# Side-chain swaps in a minibinder for a PABC domain

The binder covers a largely helical surface of a PABC domain-containing protein from Arcella intermedia, where nonpolar side chains lie among charged ones. None of these 93-residue minibinders has been made or tested; all structures and binding effects are predictions.

Target: MIYAGAVPFTKEALLKVPPVERRQMIGEVLYPMVQQINPELAGKITGMILEVDLELLLEVVYNKERRDQMVAEALQVLRDFLSKK

Starting binder: DEIEELREEVVELARELEELEEEEADDGAEEVVEKLERKIQRLFELLKELAERYPRERRPADELEDELLNIYFAFRMLRARYRRRREEEEEEQ

The predicted pose of the binder on its target:
């Protein structure tokens, strides 16, 4: 079970935290995980992933296969976006 | 001011997406999803035009574009979830 201080990373507990702090807490956990996959773009990819709904976000935090998939999808969206610039 | 009008539209888009995230996928969701996709594409075009025509607005337009990209990604994840749910329903028949 992952914690930020006394707050367990469950949907019920995280919904009680104000949105700004919730995002920061999840981002601090997620960033090093994304950095392991793509160190160059970890910050941007993490920021993109943090916008998805909380249930999906918790899947990414606890499930490596889901995390790898979402990082790959975020990379594809970012690459497509940059190529159109 | 054009940049502030676009900022308000991005804020409203984020609110619309949050509402869709809280609802279960059903028949009405596809029309809302298609409408949101068109709105997102239009906003990207408007931000690009604003940045090209008004150099002083380039930085704020680029910043708002970054916010819109994050919203777009969340929208794609939601759309993918709805597509998977519909595929599962078809397989049960």
């Amino acid at each position: 079970m992952i914690y930020a201080g006394a707050v367990p990373f469950t949907k019920e507990a995280l919904l009680k935290v104000p949105p700004v702090e919730r995002r920061q807490m999840i981002g601090e956990v997620l960033y090093p995980m994304v950095q392991q996959i793509n160190p160059e773009l970890a910050g941007k990819i993490t920021g993109m992933i943090l916008e998805v709904d909380l249930e999906l976000l918790l899947e990414v935090v606890y499930n490596k296969e889901r995390r790898d998939q979402m990082v790959a999808e975020a990379l594809q969206v970012l690459r497509d976006f940059l190529s159109k610039k | 001011d054009e940049i502030e009008e676009l900022r308000e539209e991005v804020v409203e888009l984020a609110r619309e997406l949050e509402e869709l995230e809280e609802e279960e996928a059903d028949d009405g969701a596809e029309e809302v999803v298609e409408k949101l996709e068109r709105k997102i594409q239009r906003l990207f075009e408007l931000l690009k035009e604003l940045a090209e025509r008004y150099p002083r607005e380039r930085r704020p337009a680029d910043e708002l574009e970054d916010e819109l990209l994050n919203i777009y990604f969340a929208f794609r994840m939601l759309r993918a979830r709805y597509r998977r749910r519909r595929e599962e329903e078809e397989e049960e028949q």

The binder's third helix supplies most contacts, and swapped residues lie there unless noted. Each variant is built on and compared with the baseline, the best design so far.

## F44H and R76F

The F44H/R76F variant is predicted to bind less strongly than the baseline. In helix 2, histidine keeps Phe44's contact with target Phe81. Arg76 rested against target Val77, but phenylalanine only grazes target Glu73, and binder Phe73 also loses Val77. Poorer coverage of that valine may contribute.

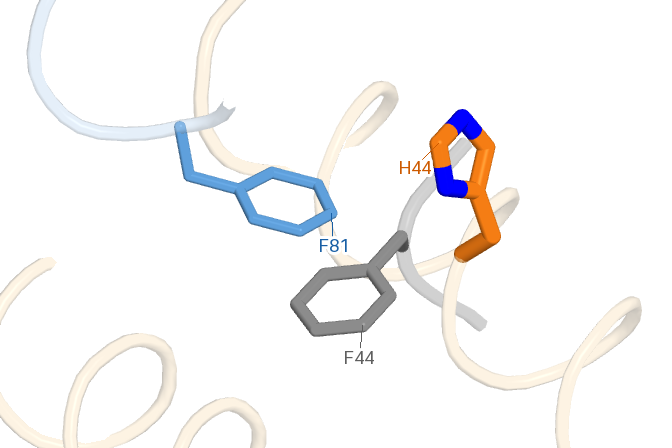
F44H beside target Phe81, with the old binder overlaid on the new pose, the old side chain gray, the new orange and the target blue. Throughout, dashed lines are the polar contacts of just the one model drawn; the text follows the consensus of the predictions, so the two can differ.

## L69M and R84D

For L69M with R84D, predicted binding is weaker than the baseline's. Leu69 touched target Phe81; methionine also reaches target Met48, Val77 and Leu78. Asp84 removes a positive charge near target Arg66, while binder Asn70 loses target Glu51. These mostly promising changes leave the decline unexplained.

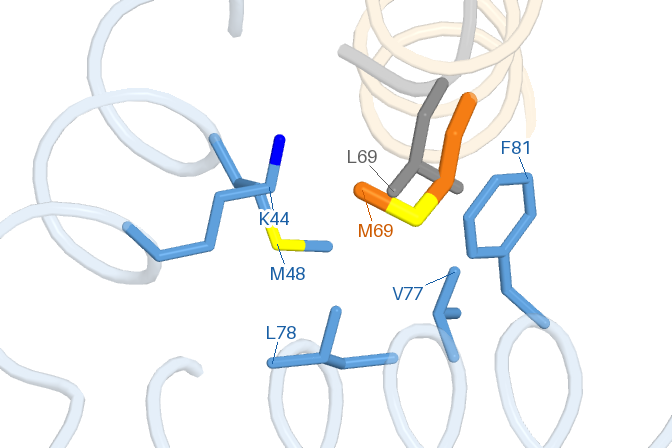
L69M with target Met48, Val77, Leu78 and Phe81.

## L69Q and A74S

With L69Q and A74S, the modelled binder associates far less readily. Gln69 keeps target Phe81 and hydrogen-bonds to target Lys44. Ser74 trades alanine's packing against target Glu51 and Val52 for a hydrogen bond to the Glu51 backbone. The new bonds may not repay the cost of stripping water from polar groups.

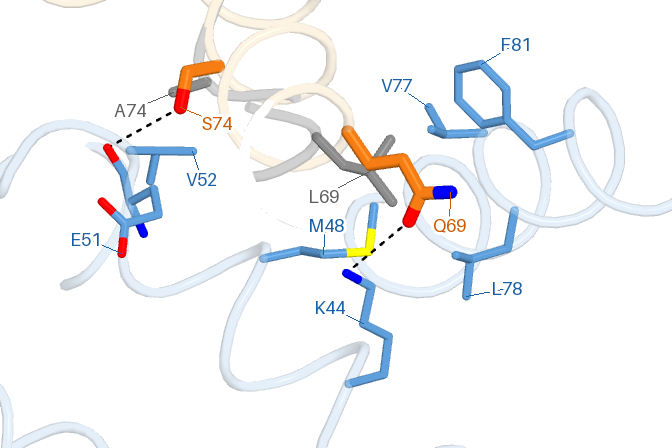
L69Q and A74S with target Lys44, Glu51, Val52 and Phe81.

## F44D and F73I

Under F44D and F73I, interaction is predicted to be strongly disfavoured, and no reliable pose emerges. Binder Phe73 had nestled among target Met48, Ile49, Val52, Met70, Glu73, Ala74 and Val77. Shorter, branched isoleucine may underfill this pocket, while Asp44 puts a charge where a ring met target Phe81.

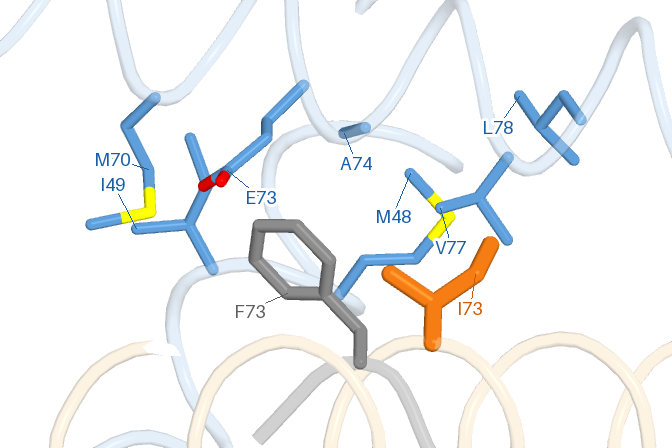
F73I with target Met48, Ile49, Met70 and Val77.

## F73L and R81K

F73L with R81K proves very harmful to predicted binding, leaving the binder's placement uncertain. Lysine retains the charge that paired Arg81 with target Asp53, so suspicion falls on Leu73, which is nonpolar but lacks phenylalanine's broad, flat ring. Neither swap is isolated, however.

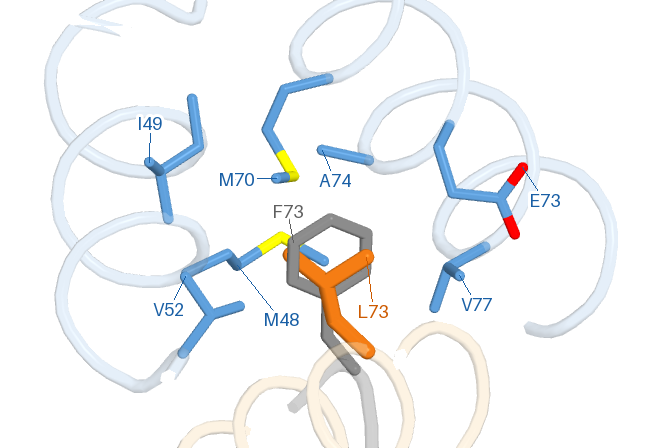
F73L with target Met48, Ile49, Val52 and Met70.

## L69M and N70W

L69M and N70W are expected to weaken binding greatly, and the complex cannot be modelled with confidence. Met69 previously allowed a defined pose, which suggests that tryptophan is too bulky for Asn70's place against target Met48 and Glu51.

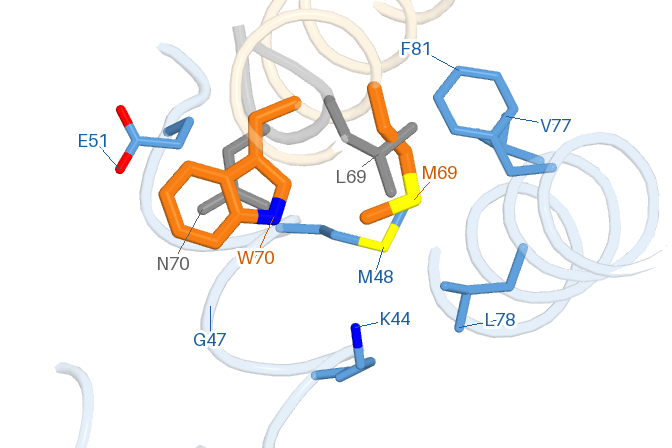
L69M and N70W with target Met48, Glu51 and Phe81.

## E5R

The E5R variant is predicted to bind about as strongly as the baseline. Neither side chain at this helix 1 position holds a contact with the target, which probably explains why reversing the charge matters little. The swap is not kept.

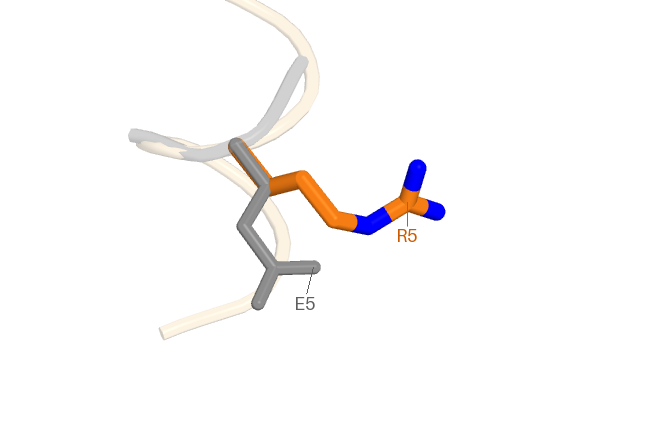
E5R, with no target residue near enough to draw.

## F73M and A74Y

For F73M with A74Y, computed binding is far weaker, without a dependable pose. Flexible methionine replaces the rigid ring in the pocket, and tyrosine needs much more room than alanine did against target Glu51 and Val52. Either could disrupt the fit.

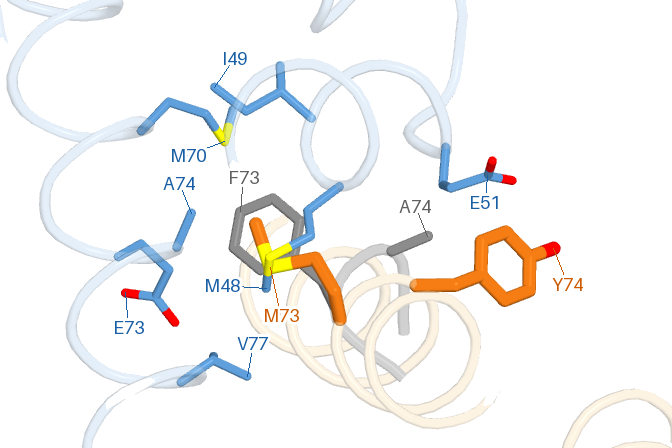
F73M and A74Y with target Met48, Ile49, Glu51 and Val77.

## L69Y and A74L

The binder bearing L69Y and A74L is predicted to associate much less readily, and its position is unresolved. Both side chains grow, one beside target Phe81 and the other beside target Glu51 and Val52. Crowding could hold the helix off the surface.

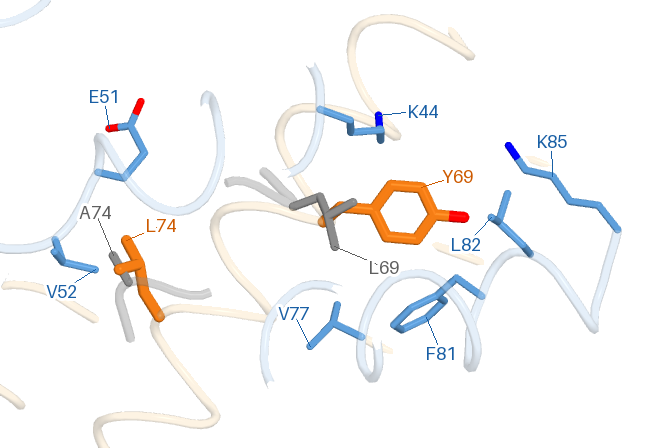
L69Y and A74L with target Glu51, Val52 and Phe81.

## N70H and F73K

Under N70H and F73K, modelled interaction is heavily disfavoured, with no trustworthy arrangement of the chains. Lysine would bring a charge into Phe73's mostly nonpolar pocket, which is usually costly. Histidine may also crowd target Met48 and Glu51.

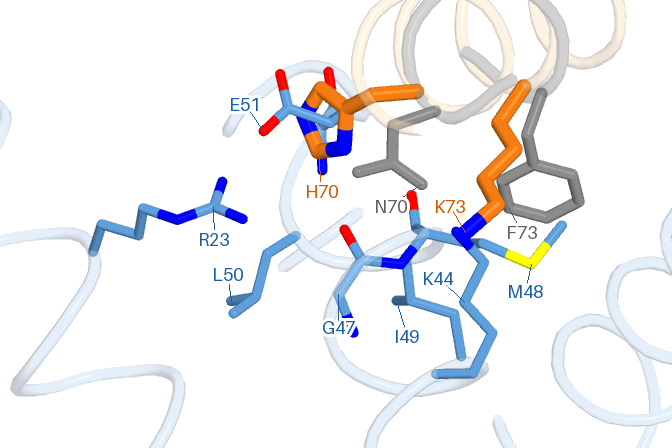
N70H and F73K, overlaid on the earlier design's pose, with target Met48, Ile49 and Glu51.

## R81H

R81H benefits predicted binding and enters the baseline. Arg81 formed a salt bridge with target Asp53; histidine instead lies against target Leu56. An exposed salt bridge competes with water and may be worth little, so a compact, mostly neutral ring could suit this edge better.

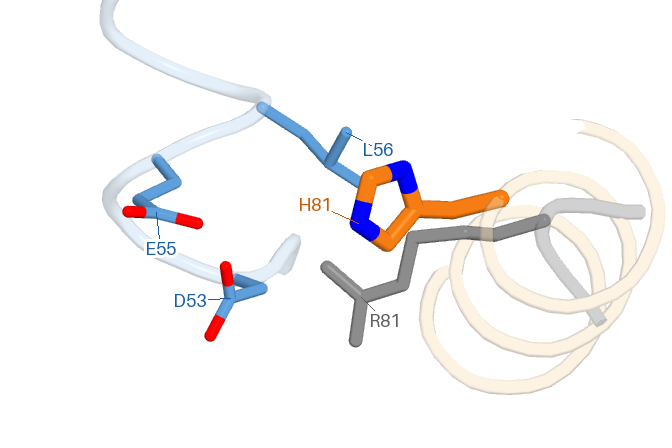
R81H with target Asp53, Glu55 and Leu56.

## D62E and L69Y

D62E and L69Y are expected to weaken binding sharply. Tyr69 keeps target Phe81, adds target Met48 and Leu78, and hydrogen-bonds to target Lys44. However, Glu62 loses aspartate's salt bridge to target Lys85, binder Glu65 loses its own, and binder Phe73 leaves target Val77. These losses may outweigh the added packing.

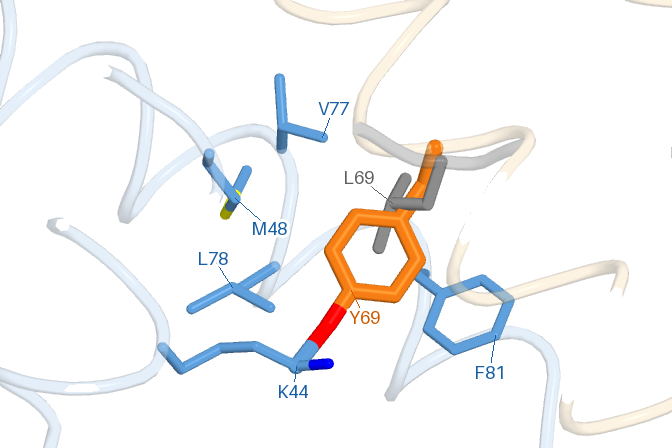
L69Y with target Lys44, Met48, Leu78 and Phe81.

## A74G and R76I

The A74G/R76I variant is predicted to bind more strongly and becomes the baseline. Nonpolar Ile76 settles against target Val77, which arginine only brushed in the preceding baseline. Gly74 barely meets target Glu51 and Val52, where alanine packed. Binder Asp66 and Asn70 gain hydrogen bonds to target Lys44, although His81 leaves target Leu56. Removing a methyl group may let the helix reseat, but the swaps' contributions cannot be separated.

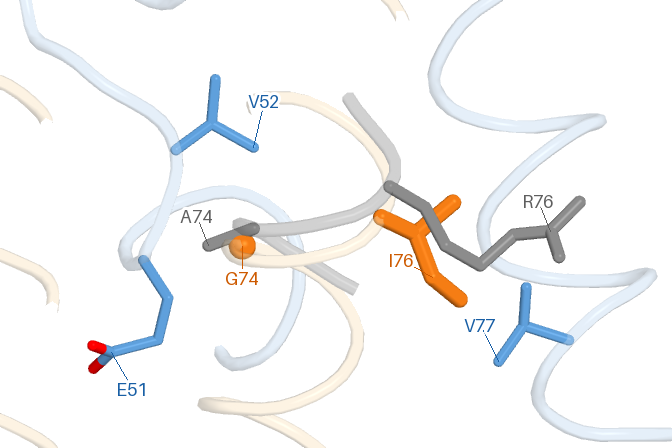
A74G and R76I with target Glu51, Val52 and Val77.

## M77Q and R83E

For M77Q with R83E, predicted binding falls far below the baseline's. Gln77 still touches target Val52 and Met70 and hydrogen-bonds to target Glu73, but binder Phe73 loses target Val77. Position 83 has no stable contact either way, so an amide in methionine's greasy niche is the likelier cause.

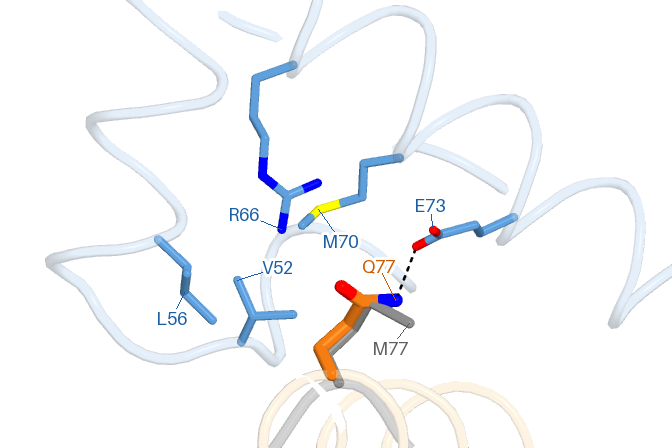
M77Q with target Val52, Met70 and Glu73.

## E21Q and Y72F

With E21Q and Y72F, the modelled binder associates more readily, and both swaps join the baseline. In helix 1, Gln21 stays against target Asp53 without glutamate's negative charge and adds a hydrogen bond to the backbone of target Glu51. Phe72 gives up tyrosine's contact with target Val77. The amide offers the clearer explanation, though it is not tried alone.

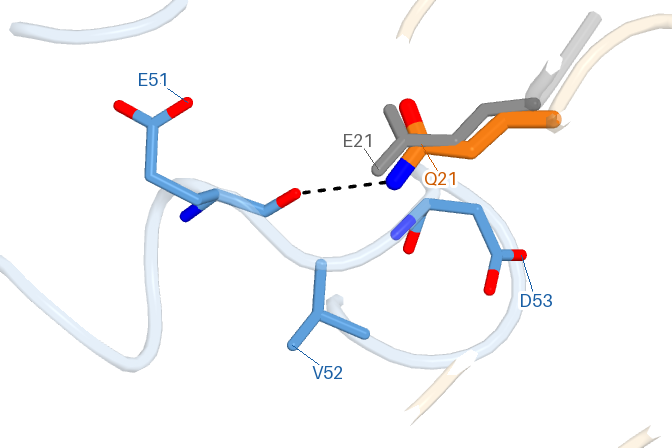
E21Q with target Glu51, Val52 and Asp53.

## L17N and N70T

Under L17N and N70T, interaction is expected to be strongly disfavoured. Position 17, in helix 1, only skims target Glu51 before and after. Thr70 retains packing on target Gly47, Met48 and Glu51 but loses asparagine's hydrogen bond to target Lys44, as do binder Asp66's backbone bond and Leu69's packing to that lysine. Threonine may be too short to sustain this network.

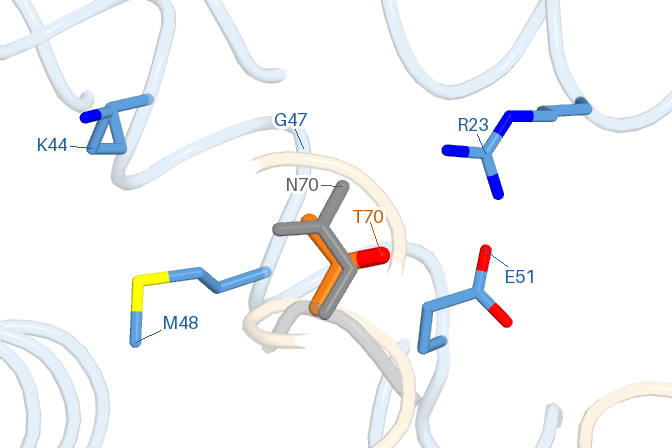
N70T with target Lys44, Gly47, Met48 and Glu51.

## R15E and M77Q

R15E with M77Q is very detrimental to predicted binding. Position 15, in helix 1, makes no lasting contact before or after. Gln77 again hydrogen-bonds to target Glu73, but the pose shifts and binder Gln21 loses target Glu51 and Asp53. A second setback with different company strengthens the case for methionine.

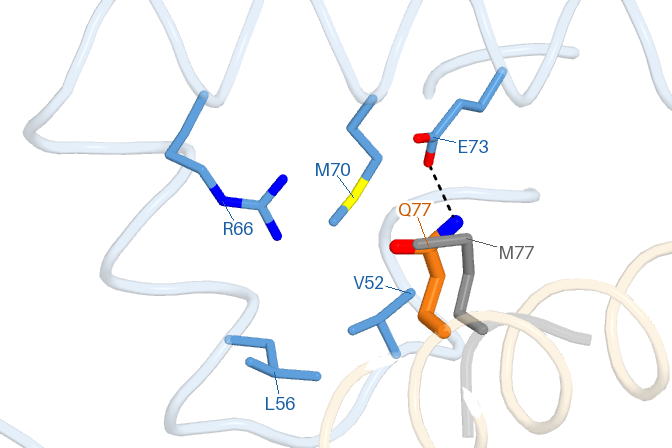
M77Q with target Val52, Met70 and Glu73.

## E65Q

E65Q is expected to weaken binding substantially. Glu65 lay against target Phe81 and formed a salt bridge with target Lys85; glutamine keeps neither contact, and binder Gln21 also lets go. Since the shapes are similar, the negative charge probably helps position the binder.

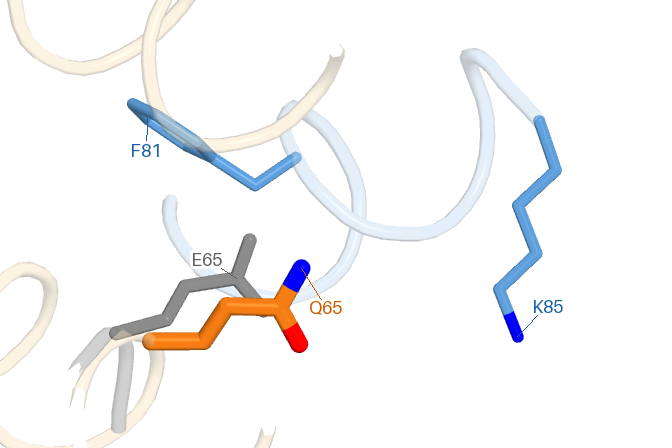
E65Q with target Phe81 and Lys85.

## What the target wants from a binder

The best design carries E21Q, Y72F, A74G, R76I and R81H. It has a confidently modelled interface and is predicted to bind far better than the start.

Final binder: DEIEELREEVVELARELEELQEEEADDGAEEVVEKLERKIQRLFELLKELAERYPRERRPADELEDELLNIFFGFIMLRAHYRRRREEEEEEQ

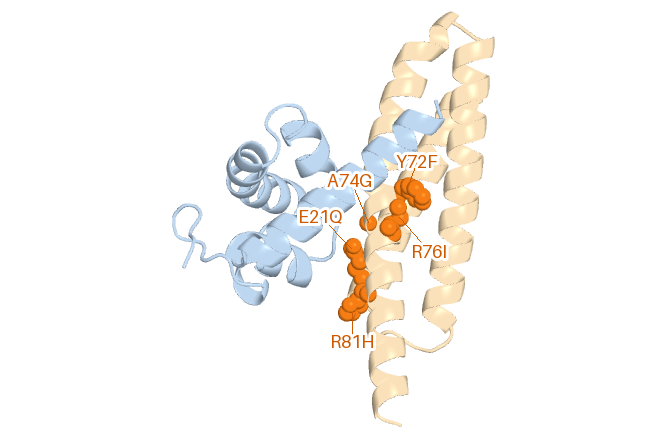
The final complex, with the target pale blue, the binder pale orange and changed side chains as orange spheres.

The predictions favor a nonpolar centre: binder Phe73 in the pocket around target Met48, Ile49 and Met70, binder Met77 against target Val52 and Met70, and binder Ile76 on target Val77. Binder Phe44 and Leu69 cover target Phe81. Most of these preferences are inferred from paired swaps.

Around that centre, they favor binder Glu65 paired with target Lys85, binder Asp66 and Asn70 engaging target Lys44, and neutral binder Gln21 beside target Asp53. Histidine is preferred to arginine at binder position 81, although its contact with target Leu56 does not persist.

On the binder, the predictions argue against replacing Phe73, neutralizing Glu65, enlarging positions 70 or 74, and putting polar side chains at 69 or 77. Added contacts or hydrogen bonds do not by themselves ensure stronger predicted binding.